# Side-chain changes in a minibinder against a Nocardioides polyketide cyclase

Target, a polyketide cyclase from Nocardioides (possibly one domain of it): MDVPFPVSSEAAFDYLVDPVHRPEWQSSLRRVEDVDGEPRVGQTWTDVTVPGLRPAMETTVLERPRRWSERGTWRGVAATLTLTFADAPGGCTVHADFAITGRGPLGPALRLLTVASRPAVRADLRRAAEILGKR

Starting design, an 82-residue minibinder: DKELARIFYEMLEEDYKAPPEEKQEIRDRYAKEFVKRIVEISGRTFSKEEIDEMISMFTDLFAQPGYYYNLLKEKAEAEANQ

Modelled complex:
Amino acid sequence: MDVPFPVSSEAAFDYLVDPVHRPEWQSSLRRVEDVDGEPRVGQTWTDVTVPGLRPAMETTVLERPRRWSERGTWRGVAATLTLTFADAPGGCTVHADFAITGRGPLGPALRLLTVASRPAVRADLRRAAEILGKR
Amino acid sequence: DKELARIFYEMLEEDYKAPPEEKQEIRDRYAKEFVKRIVEISGRTFSKEEIDEMISMFTDLFAQPGYYYNLLKEKAEAEANQ
């Protein structure tokens, strides 16, 4: 899914990939904790969701300013988000690939939740674009 | 799977309308139904402990309702436009 941003790929990348900023734009998060250093492959942190779930998070790809990916794990369920950035008139376009995976018997249910999550991921990225557009 | 989707949408509709103190019972009830369908699709036998773990997992996953409420809005708009 694609979301337009009113800032350069570099500016959008630097904002979106830093976990310190994530609670500002991701609606499911209350806060982040235990952020390990600066954005890099292998950076870890803990998300704290609104109801109190605590996925363990890791940055798995960081190719500034074009591509970034993270993996979160919780009770054997994994979520991956990959963002790719393309220059566009007036700023950039951010493309998001999101998937939830897990044990074989859970497959059909996690595919349903993956599809069900897409509107929220898009809305969160639109929120980030709004924030950056005010700066 | 259509039956998993039906269970999930019904849970969201009931959860959205319910007062906060009733939401947990709703999530628990639908989590049990959801897991029952997962077991049916898989075709294998699960221990009581495995089933209880799956129910607990989906109860927690269903506890983030704002993430999914946009689906209800989209459905209501589609029905209003018929």

The site centers on a nonpolar helical stretch of the target that includes P105, L106, P108, A109, L112, L113 and A116. Beside it lie the target's W74, R75 and V77, followed by a patch around T49 and P51 and a polar loop containing S28. In the starting design, binder helices 1 and 2 rest against the nonpolar stretch, while helix 3 runs across the wider site.

Each effect is judged from a computed structure and its predicted interface, with nothing measured in a lab. Every trial makes one change to the incumbent, the best design so far.

## Trial 1: F58H

F58, in binder helix 3, lies against the target's L106 and A109. Changing it to histidine is predicted to impair binding greatly, so the starting design remains the incumbent. H58 touches only A109, and the binder's L4, I38 and I41 lose contacts with the same target helix. A smaller, more polar ring probably suits this hydrophobic surface poorly.

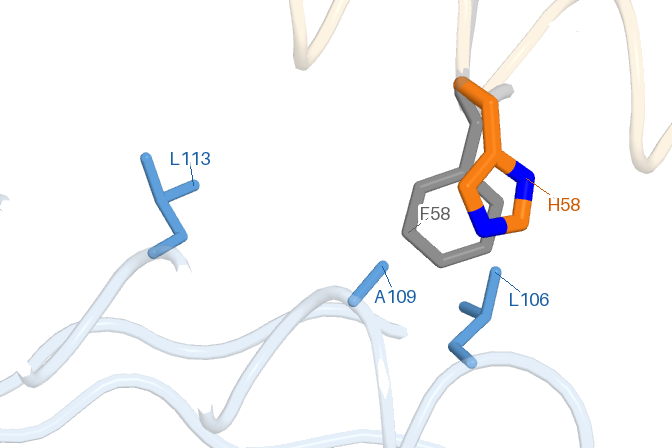
F58H, with the old side chain in gray, the new one in orange, and target residues L106, A109 and L113 in blue. Only one of the repeated predictions is pictured each time, with dashes for its possible hydrogen bonds; the description keeps to bonds found in a majority of the models.

## Trial 2: F8P

In binder helix 1, F8 covers the target's L112, L113 and A116. With proline here, predicted binding is far weaker, and the change is dropped. The modelled complex is too uncertain for new contacts to be read. Proline removes the aromatic ring and cannot donate a backbone hydrogen bond, so both the packing and the helix may suffer.

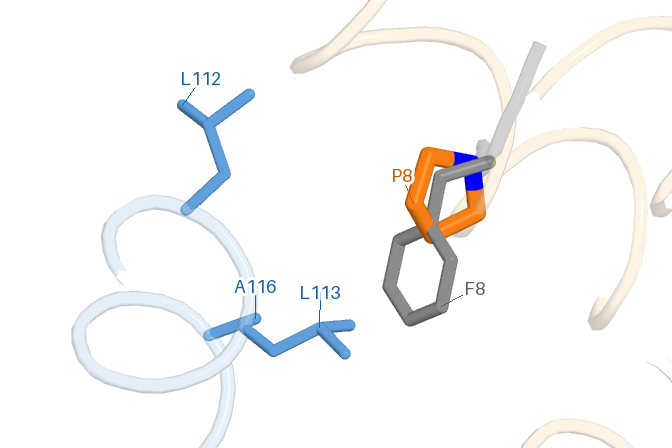
F8P, shown with target residues L112, L113 and A116.

## Trial 3: F8H

The same binder phenylalanine, resting on target L112, L113 and A116, now becomes histidine. Predicted binding is much weaker, and F8 stays. H8 still meets both leucines but no longer reaches A116, and contacts shift elsewhere. Histidine is easier for a helix to accommodate than proline, which suggests that the large nonpolar ring itself matters.

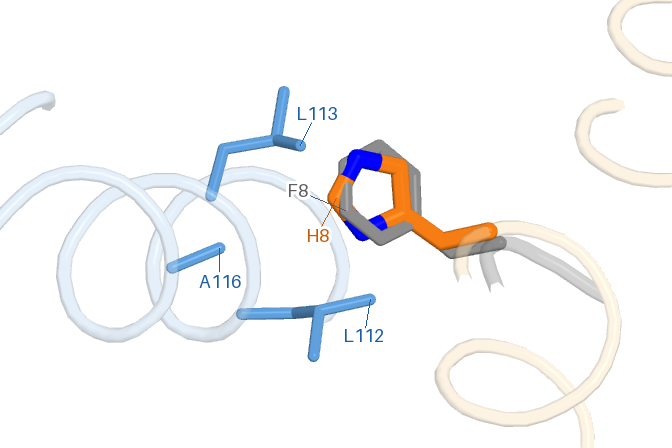
F8H beside the target's L112, L113 and A116.

## Trial 4: L71V

L71, late in binder helix 3, touches the target's A116. Valine leaves predicted binding about the same and is not adopted. V71 keeps A116 and also meets target P119, so the shorter nonpolar side chain appears to be an even trade.

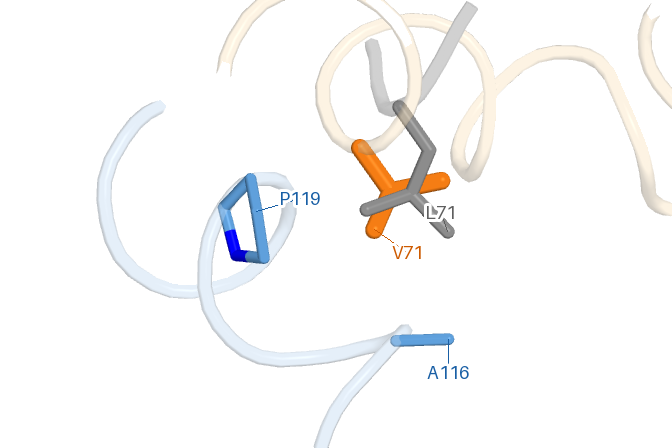
L71V with target residues A116 and P119.

## Trial 5: L4A

Near the start of binder helix 1, L4 sits against target P108 and A109. Shortening it to alanine is predicted to impair binding severely, and the incumbent stands. A4 loses both partners and only grazes target L112, although binder L61 gains a contact with target L113. A methyl group is probably too short to cover this end of the patch.

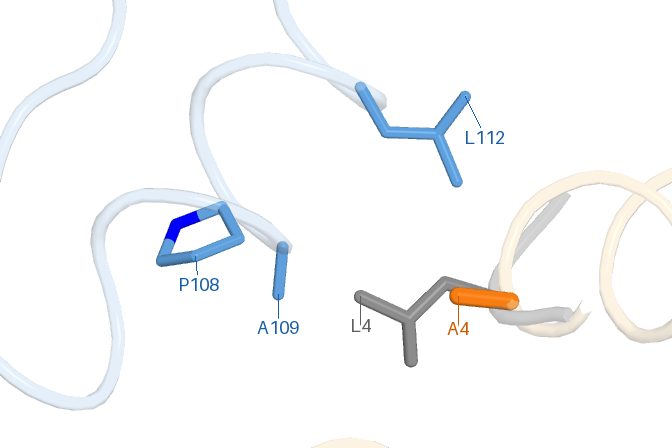
L4A near the target's P108, A109 and L112.

## Trial 6: L71K

Binder L71, in contact with target A116, is changed to lysine. This is predicted to improve binding, and the L71K design becomes the incumbent. K71 itself has no consistent partner on the target. Elsewhere, binder A5 meets target L112, binder Q64 hydrogen-bonds to target S28, and binder Y67 hydrogen-bonds to the backbone of target S27. The binder's M57, F58 and D60 lose contact with the target's L106, A109 and L53, respectively.

Lysine is comfortable in water and may let helix 3 settle toward the polar loop. The benefit would then be indirect, which is a reason to inspect the whole interface after any change.

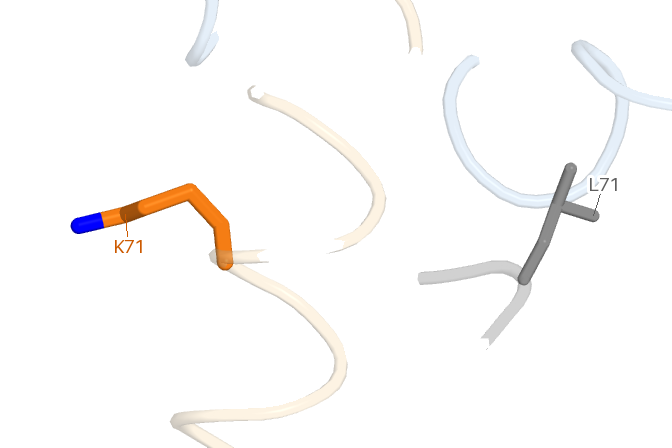
L71K, with the old binder laid onto the new pose and no target residue close enough to draw.

## Trial 7: M57G

M57, in binder helix 3, lies across the target's W74, R75 and V77. Glycine makes predicted binding far weaker and is discarded. G57 only brushes W74 and R75, and binder S56 loses its hydrogen bond to that arginine. Removing the side chain likely leaves a gap, and glycine's flexibility may also loosen the helix.

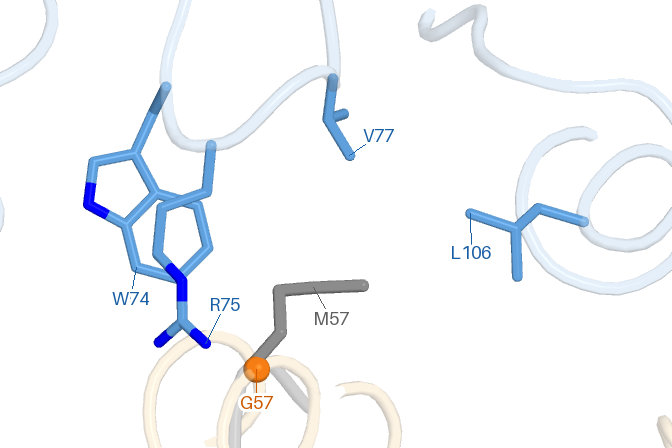
M57G with target residues W74, R75, V77 and L106.

## Trial 8: Q64Y

In the incumbent, Q64 of helix 3 hydrogen-bonds to target S28 and T49 and rests against target T49 and L53. Tyrosine is predicted to impair binding, so it is not kept. Y64 hydrogen-bonds to target Q26 and S28 and touches S28 and T49. Binder M57 and F58 gain contacts on the nonpolar stretch, while M57 leaves target R75. The bulky ring may displace helix 3 at a cost that its hydrogen bonds do not repay.

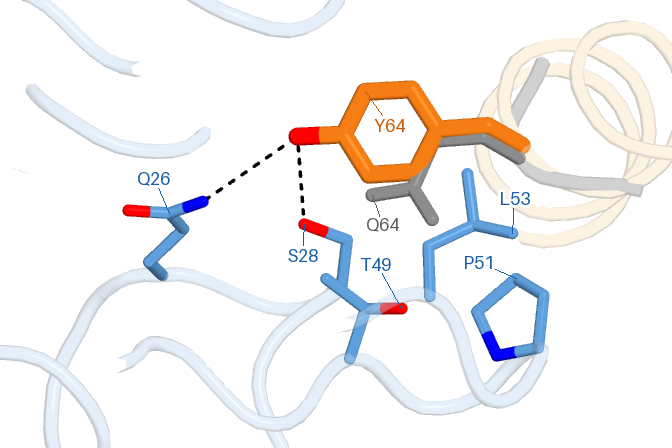
Q64Y among the target's Q26, S28, T49, P51 and L53.

## Trial 9: I38V

I38, in binder helix 2, contacts target L106 and A109. Predicted binding is essentially unchanged with valine, and I38 stays. V38 only skims target P105 and A109, while binder F58 and L61 pick up target A109 and L113, respectively. That packing may make up for the missing carbon.

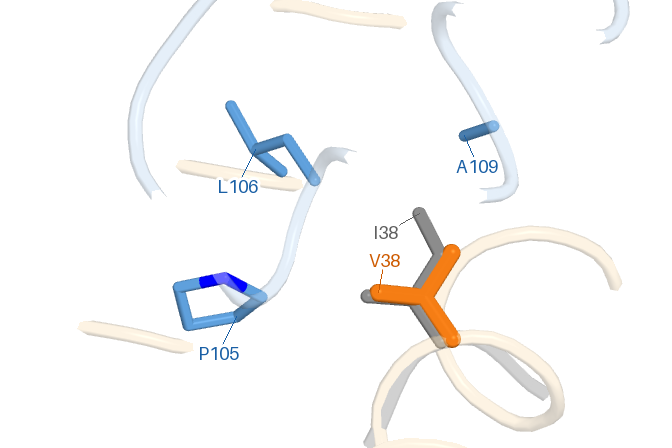
I38V beside target residues P105, L106 and A109.

## Trial 10: E53A

The binder's E53, in helix 3, forms a salt bridge with target R75. Alanine makes little difference to predicted binding, and the incumbent is retained. A53 hardly reaches the arginine, and binder F58 regains target A109. The bridge seems dispensable, perhaps because pairing charges brings little net gain over leaving them in water.

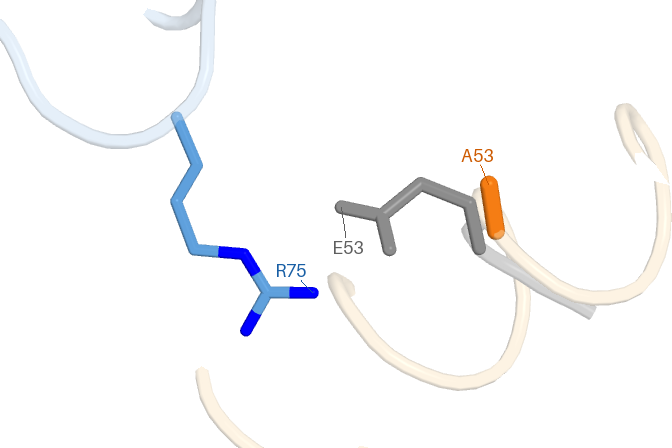
E53A with the target's R75.

## Trial 11: Q64L

Leucine replaces binder Q64, which hydrogen-bonds to target S28 and T49 and lies against target T49 and L53. Predicted binding is stronger, and the new incumbent carries both Q64L and L71K. L64 gives up the hydrogen bonds and nestles against target T49 and P51. Taken with the tyrosine result, this suggests that a medium-sized nonpolar side chain fits the threonine methyl group and proline ring better than a polar or bulky one.

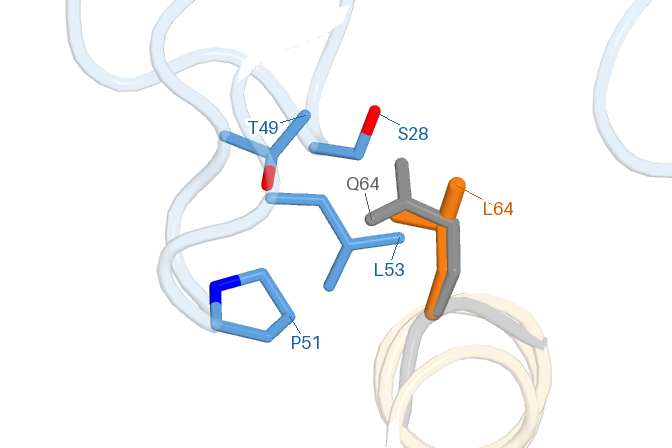
Q64L among target residues S28, T49, P51 and L53.

## Trial 12: E53D

Binder E53, paired with target R75, is shortened to aspartate. Predicted binding holds about level, so glutamate remains. D53 preserves the salt bridge, probably because the long, flexible arginine can reach either acid.

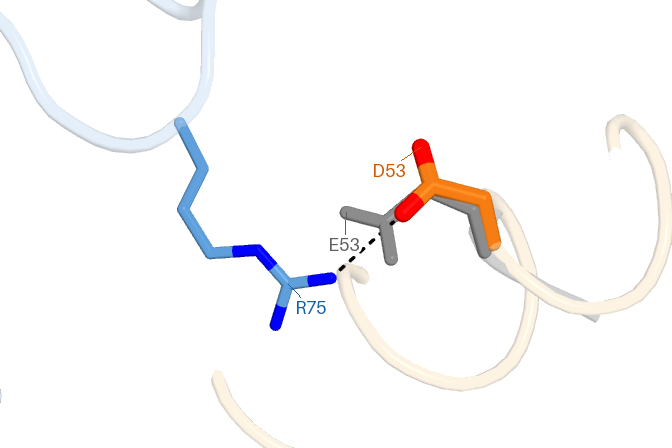
E53D beside target R75.

## Trial 13: I41T

I41, in binder helix 2, leans on target P108. Threonine has no clear effect on predicted binding and is not carried forward. T41 makes no lasting contact with the target, which suggests that this packing at the rim contributes little.

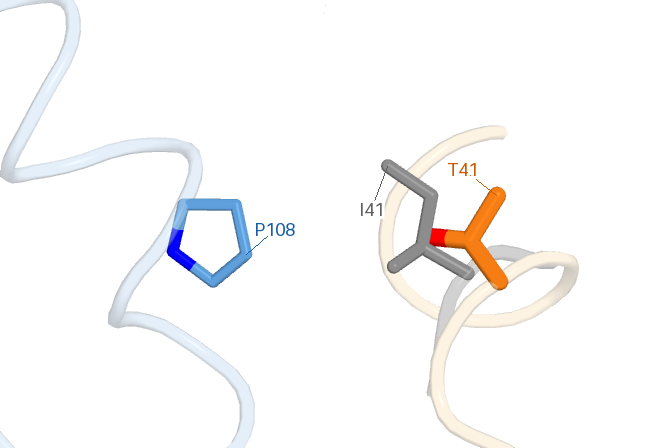
I41T with target residue P108.

## Trial 14: Y68L

In the incumbent's helix 3, Y68 hydrogen-bonds to target S28 and D124 and packs against both, along with target A120. With leucine, predicted binding is about the same, and Y68 stays. L68 touches target S27 and S28. Binder Y67 loses its contacts with those serines, while binder L64 gains target L53. New packing may offset the lost hydrogen bonds, but the contacts do not clearly explain the tie.

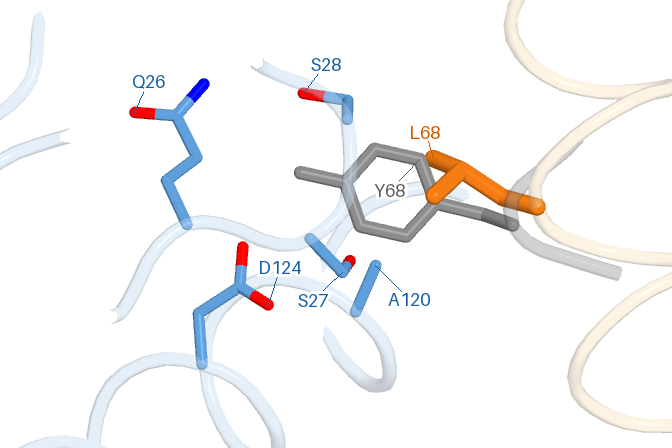
Y68L among the target's Q26, S27, S28, A120 and D124.

## Trial 15: E53R

Arginine reverses the charge of binder E53, a salt-bridge partner of target R75. Predicted binding scarcely moves, and the incumbent is unchanged. R53 makes only glancing contact with R75 and can presumably turn toward water. With alanine, aspartate and arginine all tolerated, charge appears to matter little here.

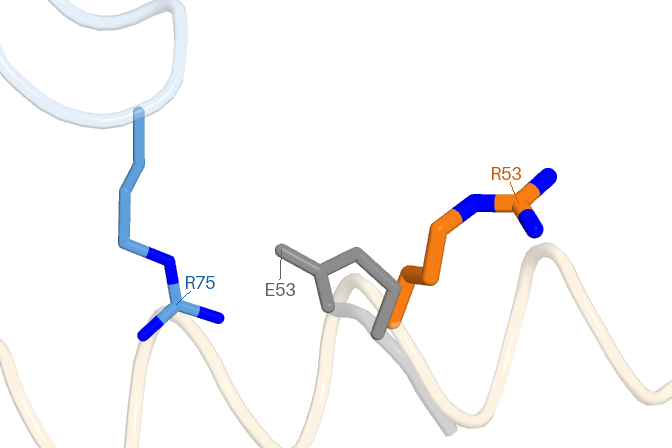
E53R near the target's R75.

## Trial 16: L4S

Binder L4, which covers target P108 and A109, becomes serine. The change is predicted to impair binding sharply and is set aside. Like alanine, S4 loses both partners and only brushes target L112, while contacts shift at binder M57 and L61. The similar results for the two small residues point to lost nonpolar bulk as the likely cause.

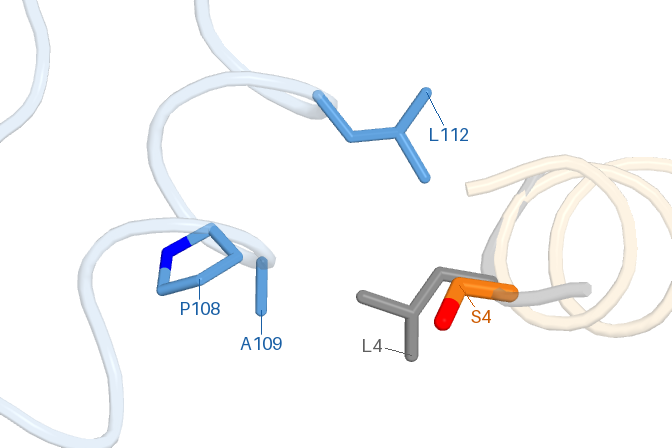
L4S with target residues P108, A109 and L112.

## Trial 17: F34E

F34, in binder helix 2, presses against target A109 and L112. Predicted binding is far weaker with glutamate, so phenylalanine is retained. E34 keeps only A109. Binder L4 moves from target P108 and A109 to L112, which binder A5 no longer touches. A charge is probably costly to bury here, and losing the ring seems to disturb the packing of helix 1 too.

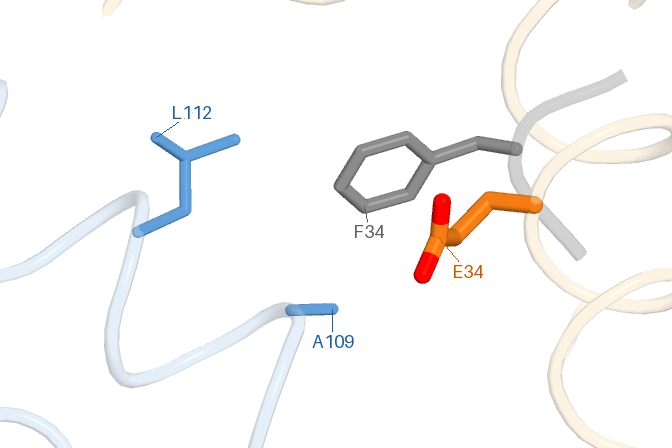
F34E beside the target's A109 and L112.

## Trial 18: S56N

S56, in binder helix 3, hydrogen-bonds to target R75. Asparagine leaves predicted binding much as it was and is not adopted. N56 also bonds to R75, so its amide oxygen likely stands in for the serine hydroxyl.

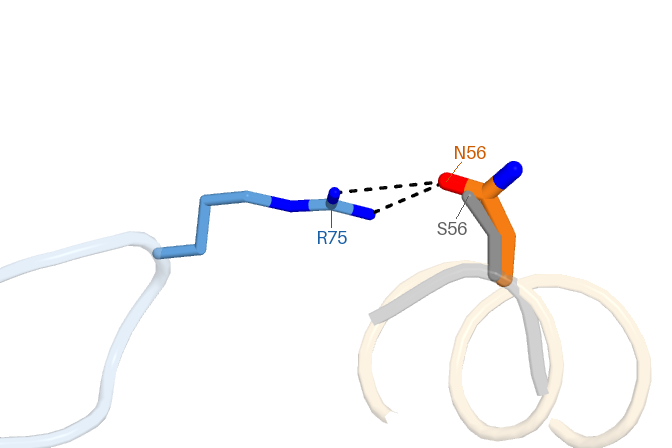
S56N with target residue R75.

## The final design: Q64L and L71K

The best design overall carries Q64L and L71K, both in helix 3. Its predicted binding is far stronger than that of the starting design, and its interface is modelled with confidence.

Final sequence: DKELARIFYEMLEEDYKAPPEEKQEIRDRYAKEFVKRIVEISGRTFSKEEIDEMISMFTDLFALPGYYYNKLKEKAEAEANQ

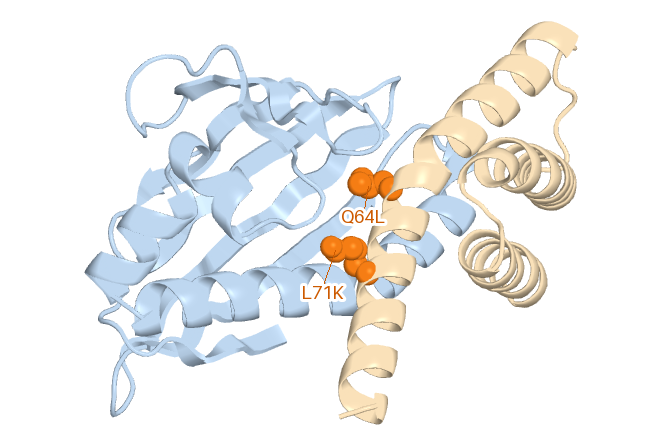
The whole final complex, with the target in pale blue, the binder in pale orange, and the changed side chains L64 and K71 as orange spheres.

## What this target wants from a binder

The predictions favor large hydrophobic side chains over the target's helical stretch from L106 to A116, supplied here by the binder's L4, F8, F34 and F58. They also favor keeping binder M57 against target W74, R75 and V77. These positions appear to carry the interface. The changes to avoid are small residues at 4, histidine at 8 or 58, proline at 8, glutamate at 34 and glycine at 57.

Farther along binder helix 3, the predictions prefer leucine at 64, against target T49 and P51, over glutamine and especially tyrosine. At binder position 71 they prefer lysine to leucine or valine, even though it has no steady partner.

The binder's polar contacts at 53 and 68 can each be given up with little predicted effect, and 56 accepts another hydrogen-bonding residue. Valine at 38 and threonine at 41 are also tolerated. Overall, the predictions favor well-fitted nonpolar packing over any single hydrogen bond or salt bridge tested.